Side-chain edits in a nanobody against a DsbD N-terminal domain protein

Our target is the thiol:disulfide interchange protein DsbD N-terminal domain-containing protein from an Acidobacteriota bacterium.

Target sequence: MATAVSAQTGPAHILQLQTHSKPWAAGASGLVNMNLVIKDGFKIPKRPLPKIQIDSAPNFEIKGELNFIEEGRGNDPEYFNSFKPLALQVRAADSAKPGRYSLGGKFVYFYCSDKEKYCSRAVENVEIPIEILAKK

Starting nanobody, numbered sequentially along the chain: QVQLVESGGGLVQVGGSLRLSCVVSGSDVDLYFIGWYRQAPGKRREMVADIVSGDITKYAGSVKGRFTISRDNAKKTSYLQMNNVKPEDTGVYYCRLQYYDDYWGQGTQVTVSS

Backbone model:
């Protein structure tokens, strides 16, 4: 029933990454749900796409790819209005010990200010908390 | 491997014009965030011009109205048109591509003579 939540939040983050997952057993796969929130006053260009790269880690295998897809219909075809939720599938090895872990990674994205008419690149470290239970 | 190669530098008289080119080769990358910087001897490298997503351009105040940045995504090339050059424009000009990594060219020398 416990929910692990990690958000890479703060006033400096233009594209906020929020993560949340329930604990899962060693030898199984879990889902890390991810939401992206655009800071008011900014736009996220569709080209180049945002990119999240999760570092390889002992006892954990990252499955699949993250797809950055616009939610609903935006007003400007060149910019995201919002993002559909994403999910990262993570398999814990049979031998993974129960406990809390942090998956490290890098988040690269581009943004433009509505007000100040500038665009820039952001390169941010991310840490995604997960919790592993004993193998059943 | 992404590579940036500047060309078009050289000697130009005050009030003259020069056109710099930056050809991007290697991986199939987008030039949506490309710009030009310069460095005079003993000084910090400074932004000269940027062109970003949506064809938004920015210029250093010292070059506004004299320099024009452009890009041709099909040719993977950015241009810096330098008009009415001044002695303070002397320096090494670098192009910079902001993609998932940050890429710089080796630079091309521009020398403005009186």
């Amino acid at each position: 029933m416990a929910t692990a939540v990690s958000a890479q939040t703060g006033p400096a983050h233009i594209l906020q990454l929020q993560t949340h997952s329930k604990p899962w057993a060693a030898g199984a796969s879990g889902l890390v749900n991810m939401n992206l929130v655009i800071k008011d006053g900014f736009k996220i260009p569709k080209r180049p796409l945002p990119k999240i790269q999760i570092d390889s880690a002992p006892n954990f295998e990252i499955k699949g790819e993250l797809n950055f897809i616009e939610e609903g219909r935006g007003n400007d075809p060149e910019y995201f209005n919002s993002f559909k939720p994403l999910a990262l599938q993570v398999r814990a090895a049979d031998s993974a010990k129960p406990g809390r872990y942090s998956l490290g990674g890098k988040f690269v994205y581009f943004y433009c200010s509505d007000k100040e008419k500038y665009c820039s690149r952001a390169v941010e470290n991310v840490e995604i908390p997960i919790e592993i239970l004993a193998k059943k | 491997q992404v590579q940036l190669v500047e060309s078009g530098g050289g000697l130009v008289q005050v009030g003259g014009s020069l056109r710099l080119s930056c050809v991007v080769s290697g991986s199939d990358v987008d030039l949506y965030f490309i710009g030009w910087y310069r460095q005079a001897p003993g000084k910090r490298r400074e932004m000269v011009a940027d062109i970003v997503s949506g064809d938004i351009t920015k210029y250093a105040g010292s070059v506004k109205g004299r320099f024009t940045i452009s890009r041709d995504n099909a040719k993977k090339t950015s241009y810096l048109q330098m008009n009415n050059v001044k002695p303070e424009d002397t320096g090494v000009y670098y192009c910079r591509l902001q993609y998932y990594d940050d890429y710089w060219g080796q630079g091309t020398q521009v020398t403005v003579s009186s």

Every structure and binding effect we discuss is a computed prediction, and nothing has been measured.

We begin with Ser53Phe in the nanobody's CDR2, where the serine rests against the target's Pro45. Predicted binding is improved, and we carry the edit forward. The phenylalanine keeps that contact and also reaches the target's Tyr79, Cys112 and Cys119. Its ring probably covers a largely nonpolar patch that serine is too small to span.

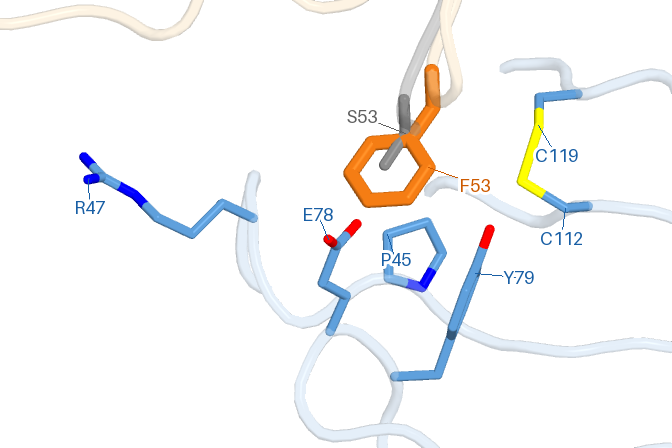
Ser53Phe, with the old side chain in gray, the new one in orange, and target residues including Pro45, Tyr79, Cys112 and Cys119 in blue. In every panel, a dashed line is a polar contact in that particular model; the text goes by what most predictions agree on, which may be fewer bonds.

Over in CDR3, we try Tyr100Trp. The tyrosine lies against the target's Leu49, Lys51 and Val108 and hydrogen-bonds to the Leu49 backbone. This variant scores below the best design so far, so tyrosine stays. Tryptophan keeps Lys51 and Val108 and gains a backbone hydrogen bond to target Arg121, but lets go of Leu49. Elsewhere, binder Asp102 loses its salt bridge to Arg121, and binder Phe53 leaves target Cys119, suggesting that the larger ring shifts the nanobody.

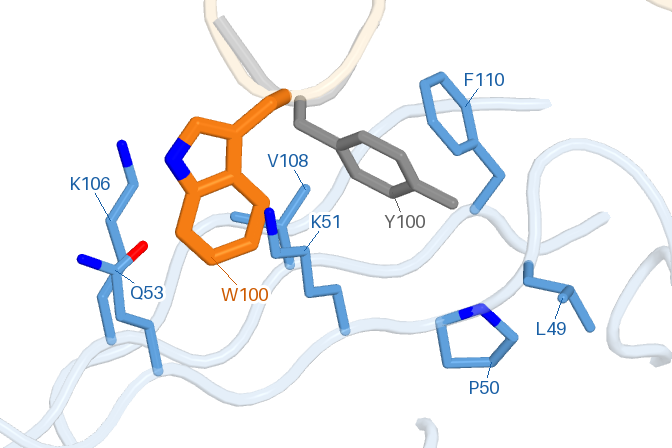
Tyr100Trp among target residues including Leu49, Lys51 and Val108.

In the same loop, Gln98Leu replaces a glutamine that leans on the target's Arg121. The edit is computed to be favorable, and it joins Phe53 in the best design so far. Leucine touches the same arginine, so the contacts alone do not explain the gain. Perhaps a nonpolar side chain is a better match for the arginine's hydrocarbon stem.

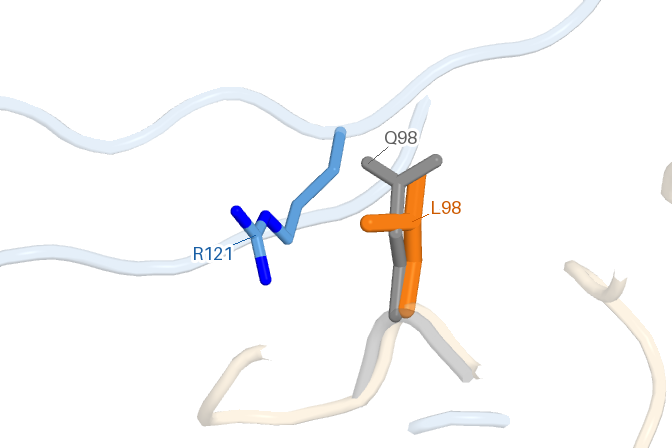
Gln98Leu beside the target's Arg121.

Phe33Ile takes us to CDR1, where the phenylalanine touches the target's Pro48, Phe110, Cys119 and Ser120. Predicted binding is reduced, and we keep phenylalanine. Isoleucine reaches only Phe110 and Ser120, while binder Phe53 comes away from target Pro45 and Cys119. A shorter, branched side chain seems unable to cover what the flat ring covers.

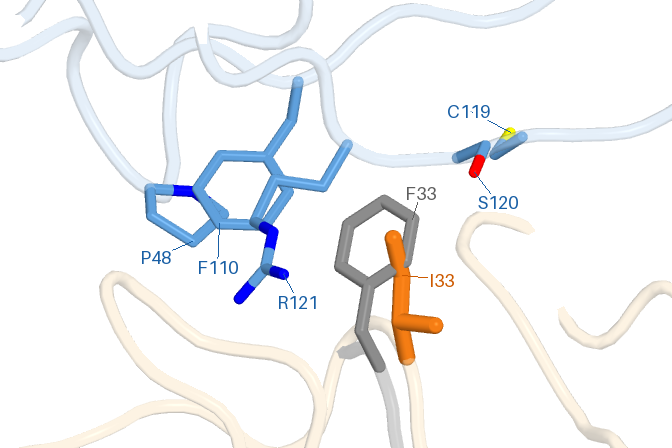
Phe33Ile with the target's Pro48, Phe110, Cys119, Ser120 and Arg121.

Now consider Val52Ile, which adds one carbon to a CDR2 residue sitting against the target's Cys119. It is predicted to impair binding greatly, and we set it aside. Isoleucine still touches Cys119, but its neighbor on the binder, Phe53, no longer does. Space here may be so tight that a little extra bulk displaces the adjacent ring.

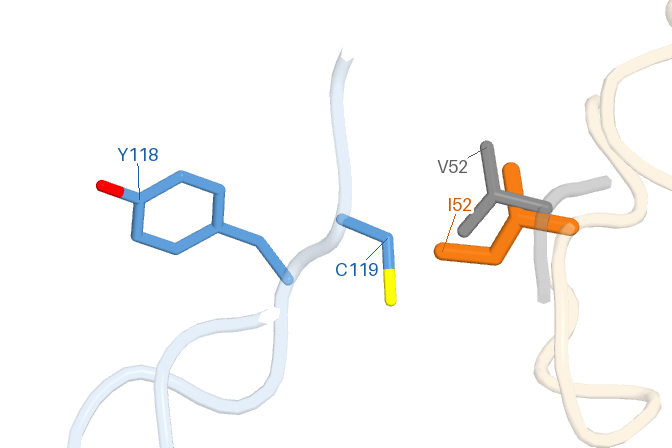
Val52Ile next to the target's Tyr118 and Cys119.

Nearby, Gly54Arg puts a long, positive side chain where the binder has no consistent contact with the target. Predicted binding is essentially unchanged, so glycine remains. The arginine forms salt bridges with the target's Asp76, Glu78 and Glu116, and binder Asp30 picks up a contact with target Pro48. One reading is that these charge pairs repay only the cost of shedding water and holding a flexible side chain still.

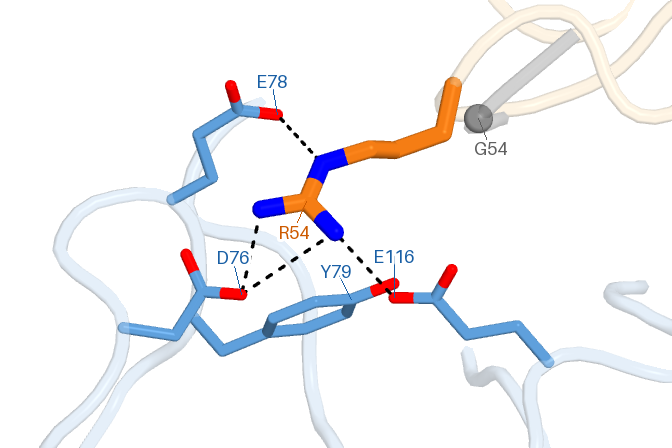
Gly54Arg with the target's Asp76, Glu78, Tyr79 and Glu116.

Back in CDR1, Phe33Gly removes the side chain that meets the target's Pro48, Phe110, Cys119 and Ser120. The variant scores far below the best design so far and is dropped. It cannot be placed reliably on the target, so we have no new contacts to inspect. Removing the ring presumably leaves a gap in the interface, and glycine may also loosen the loop.

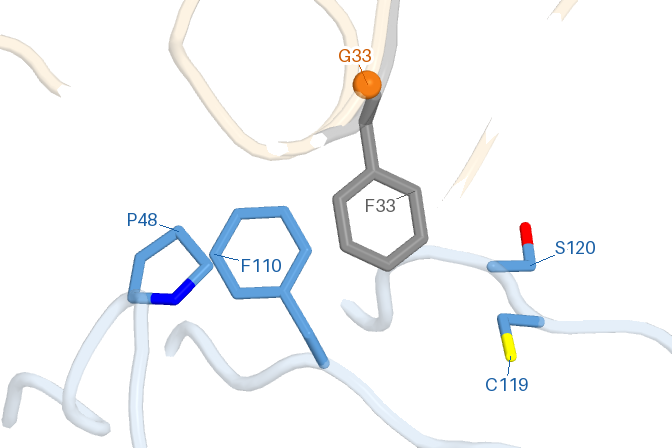
Phe33Gly, laid onto the earlier design's pose, with the target's Pro48, Phe110, Cys119 and Ser120.

With Tyr100Glu, an acid replaces the binder's ring that touches target Lys51 and Val108 and bonds to the Leu49 backbone. The change is computed to be strongly unfavorable, and we do not keep it. No dependable arrangement of the complex emerges. Glutamate could in principle pair with the lysine, but it lacks the ring's packing surface and, when charged, cannot donate a hydrogen bond, which may matter more.

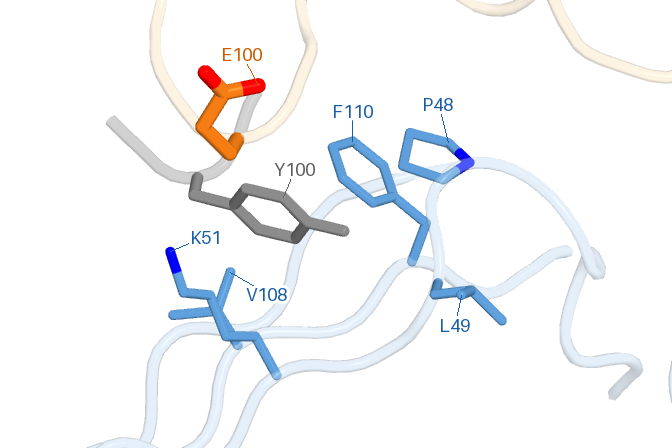
Tyr100Glu with the target's Pro48, Leu49, Lys51, Val108 and Phe110.

Val52Phe swaps the binder's valine, in contact with target Cys119, for an aromatic ring. Predicted binding is sharply reduced, and valine stays. The new ring touches the target's Tyr118 as well as Cys119, but binder Phe53 loses both target cysteines, Cys112 and Cys119. As with isoleucine, a larger residue at this position appears to crowd out its neighbor.

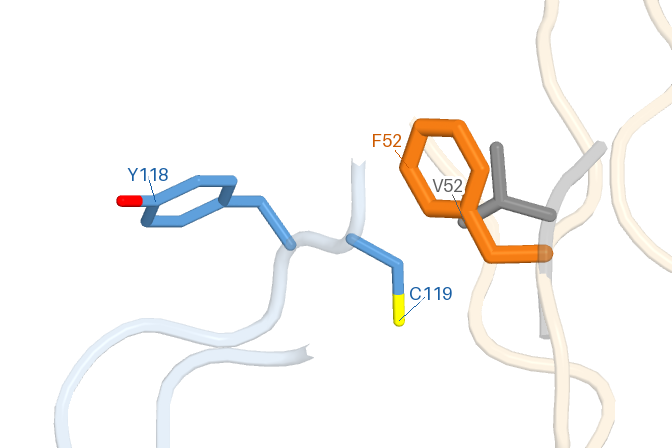
Val52Phe beside the target's Tyr118 and Cys119.

Next, Phe33Tyr adds a hydroxyl to the CDR1 ring that lies against target Pro48, Phe110, Cys119 and Ser120. This variant scores about level with the best design so far, and we stay with phenylalanine. Tyrosine preserves all of those contacts. Set beside isoleucine and glycine, it suggests that the aromatic ring is what counts, with the hydroxyl simply tolerated.

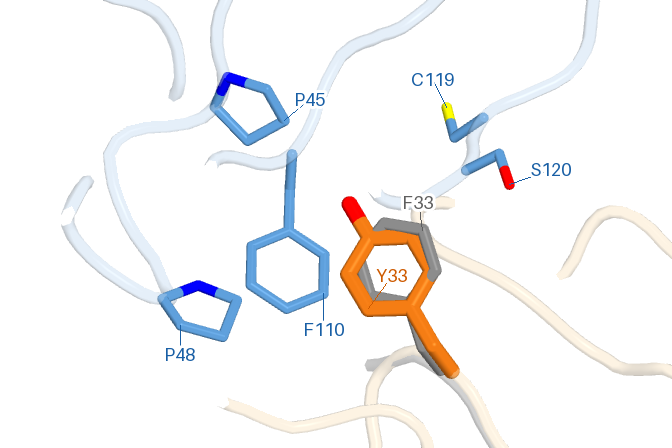
Phe33Tyr among the target's Pro45, Pro48, Phe110, Cys119 and Ser120.

Tyr100Phe makes the reverse chemical change in CDR3, taking the hydroxyl from the tyrosine that bonds to the target's Leu49 backbone and touches Lys51 and Val108. This edit is predicted to impair binding severely, and it is discarded. The ring keeps Lys51 and Val108 but leaves Leu49 for target Gln53 and Lys106, and the residue makes a backbone hydrogen bond to Lys106. The hydroxyl probably anchors the tyrosine, since none of its replacements reproduces the bond to Leu49.

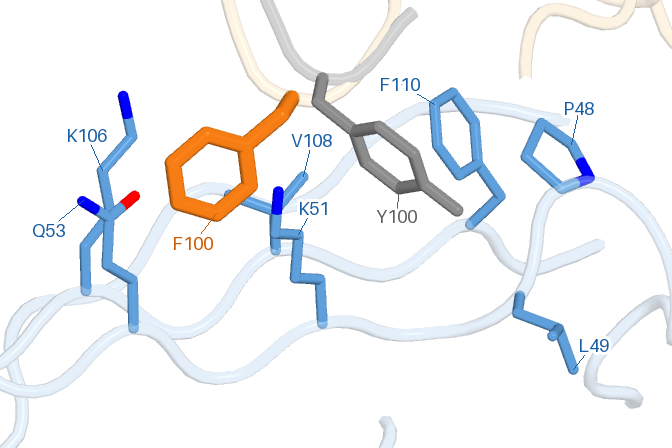
Tyr100Phe with target residues including Leu49, Lys51, Gln53, Lys106 and Val108.

Further along CDR3, Asp102Phe replaces the aspartate that forms a salt bridge with the target's Arg121. The variant scores far below the best design so far, so aspartate is retained. Its position on the target is too uncertain for us to read contacts. The likely cause is the missing charge pair, though the bulk of the ring could contribute.

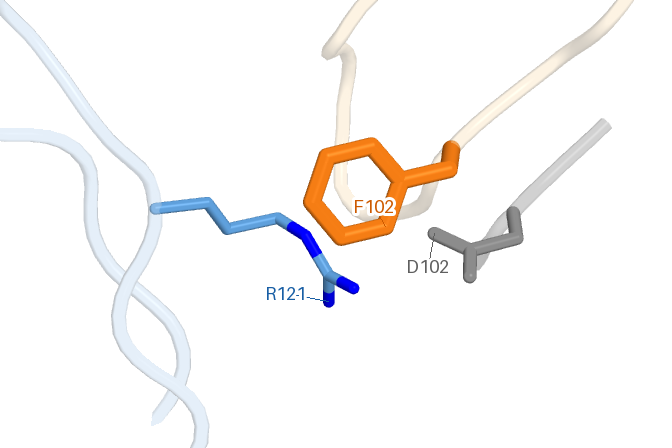
Asp102Phe near the target's Arg121.

Tyr32Pro changes a CDR1 tyrosine that rests on the target's Arg47. It is computed to be highly unfavorable, and we leave it behind. Proline touches target Pro48 and Phe110 instead. Meanwhile, the binder's Phe33, Val52 and Phe53 lose their respective contacts with target Pro48, Cys119 and Glu78. Proline's constrained backbone may reshape the loop and disturb how CDR2 sits as well.

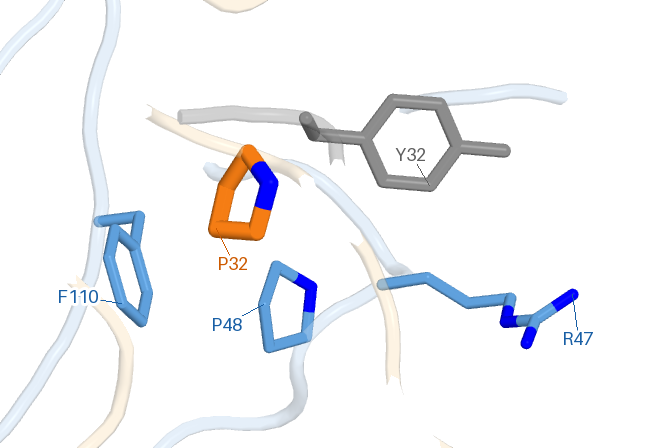
Tyr32Pro with the target's Arg47, Pro48 and Phe110.

One residue along the binder, Phe33Glu puts a carboxylate where the ring meets target Pro48, Phe110, Cys119 and Ser120. Predicted binding is greatly reduced, and phenylalanine again stays. We get no trustworthy picture of the bound variant. Burying a charge against this mostly nonpolar surface would be costly, which fits the apparent preference for an aromatic ring.

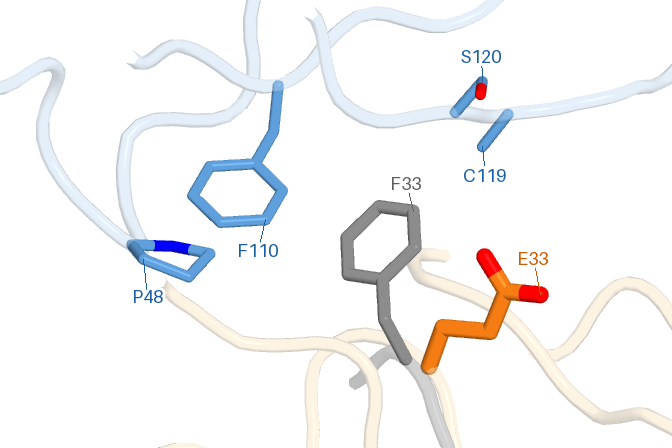
Phe33Glu with the target's Pro48, Phe110, Cys119 and Ser120.

In CDR2, Lys58Arg exchanges one positive residue for another, at a spot where the lysine only grazes the target's Tyr118. The variant scores above the best design so far, and we adopt it. Arginine lies against Tyr118 and hydrogen-bonds to it, and binder Asp50 gains a hydrogen bond to the same tyrosine. Since the charge is the same, the benefit probably comes from the flat guanidinium group, which offers both a packing face and hydrogen-bond donors.

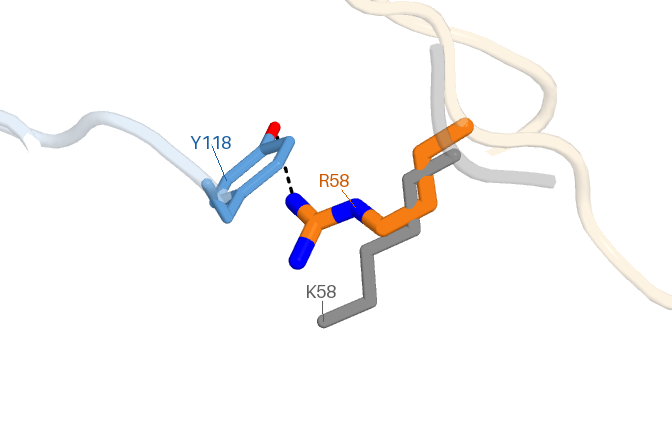
Lys58Arg beside the target's Tyr118.

Tyr99Ser shortens a CDR3 residue that touches the target's Pro48 and makes a backbone hydrogen bond to target Arg121. The edit is predicted to impair binding, so we keep tyrosine. Serine preserves the backbone bond but loses Pro48, and binder Asp30 no longer nestles against target Arg47. Aromatic rings often sit well on proline, and that contact seems to be worth keeping here.

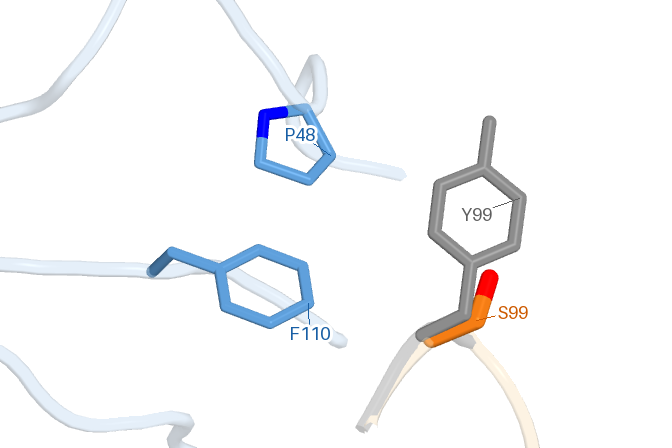
Tyr99Ser with the target's Pro48 and Phe110.

The best design overall is therefore Ser53Phe/Lys58Arg/Gln98Leu. Its predicted binding is greatly improved over the starting nanobody, and its interface is modelled with confidence.

Final sequence: QVQLVESGGGLVQVGGSLRLSCVVSGSDVDLYFIGWYRQAPGKRREMVADIVFGDITRYAGSVKGRFTISRDNAKKTSYLQMNNVKPEDTGVYYCRLLYYDDYWGQGTQVTVSS

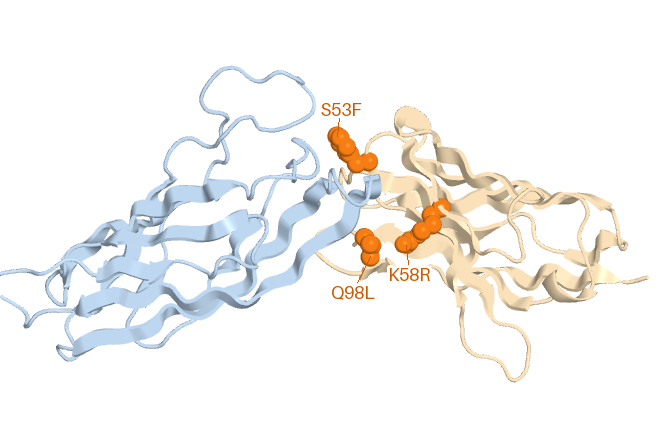
The whole final complex, with the target in pale blue, the binder in pale orange, and the side chains of Ser53Phe/Lys58Arg/Gln98Leu as orange spheres.

So what does this target want from a binder? The predictions favor aromatic rings over the target's prolines, cysteines and Phe110: phenylalanine or tyrosine at binder position 33, phenylalanine at 53, and tyrosine at 99. They also favor tyrosine at binder position 32, against target Arg47, and specifically tyrosine at 100, where it bonds to the target's Leu49 backbone. Around these rings, they prefer a compact valine at binder position 52, arginine at 58 to engage target Tyr118, and leucine at 98 with aspartate at 102 to meet target Arg121.

On the binder, the predictions argue against extra bulk at 52, proline at 32, removing the rings at 33 or 99, placing an acid at 33 or 100, and trading the salt bridge at 102 for a ring. Added salt bridges from position 54 bring no clear computed gain. The edits they favor improve the local fit while leaving the existing contacts in place.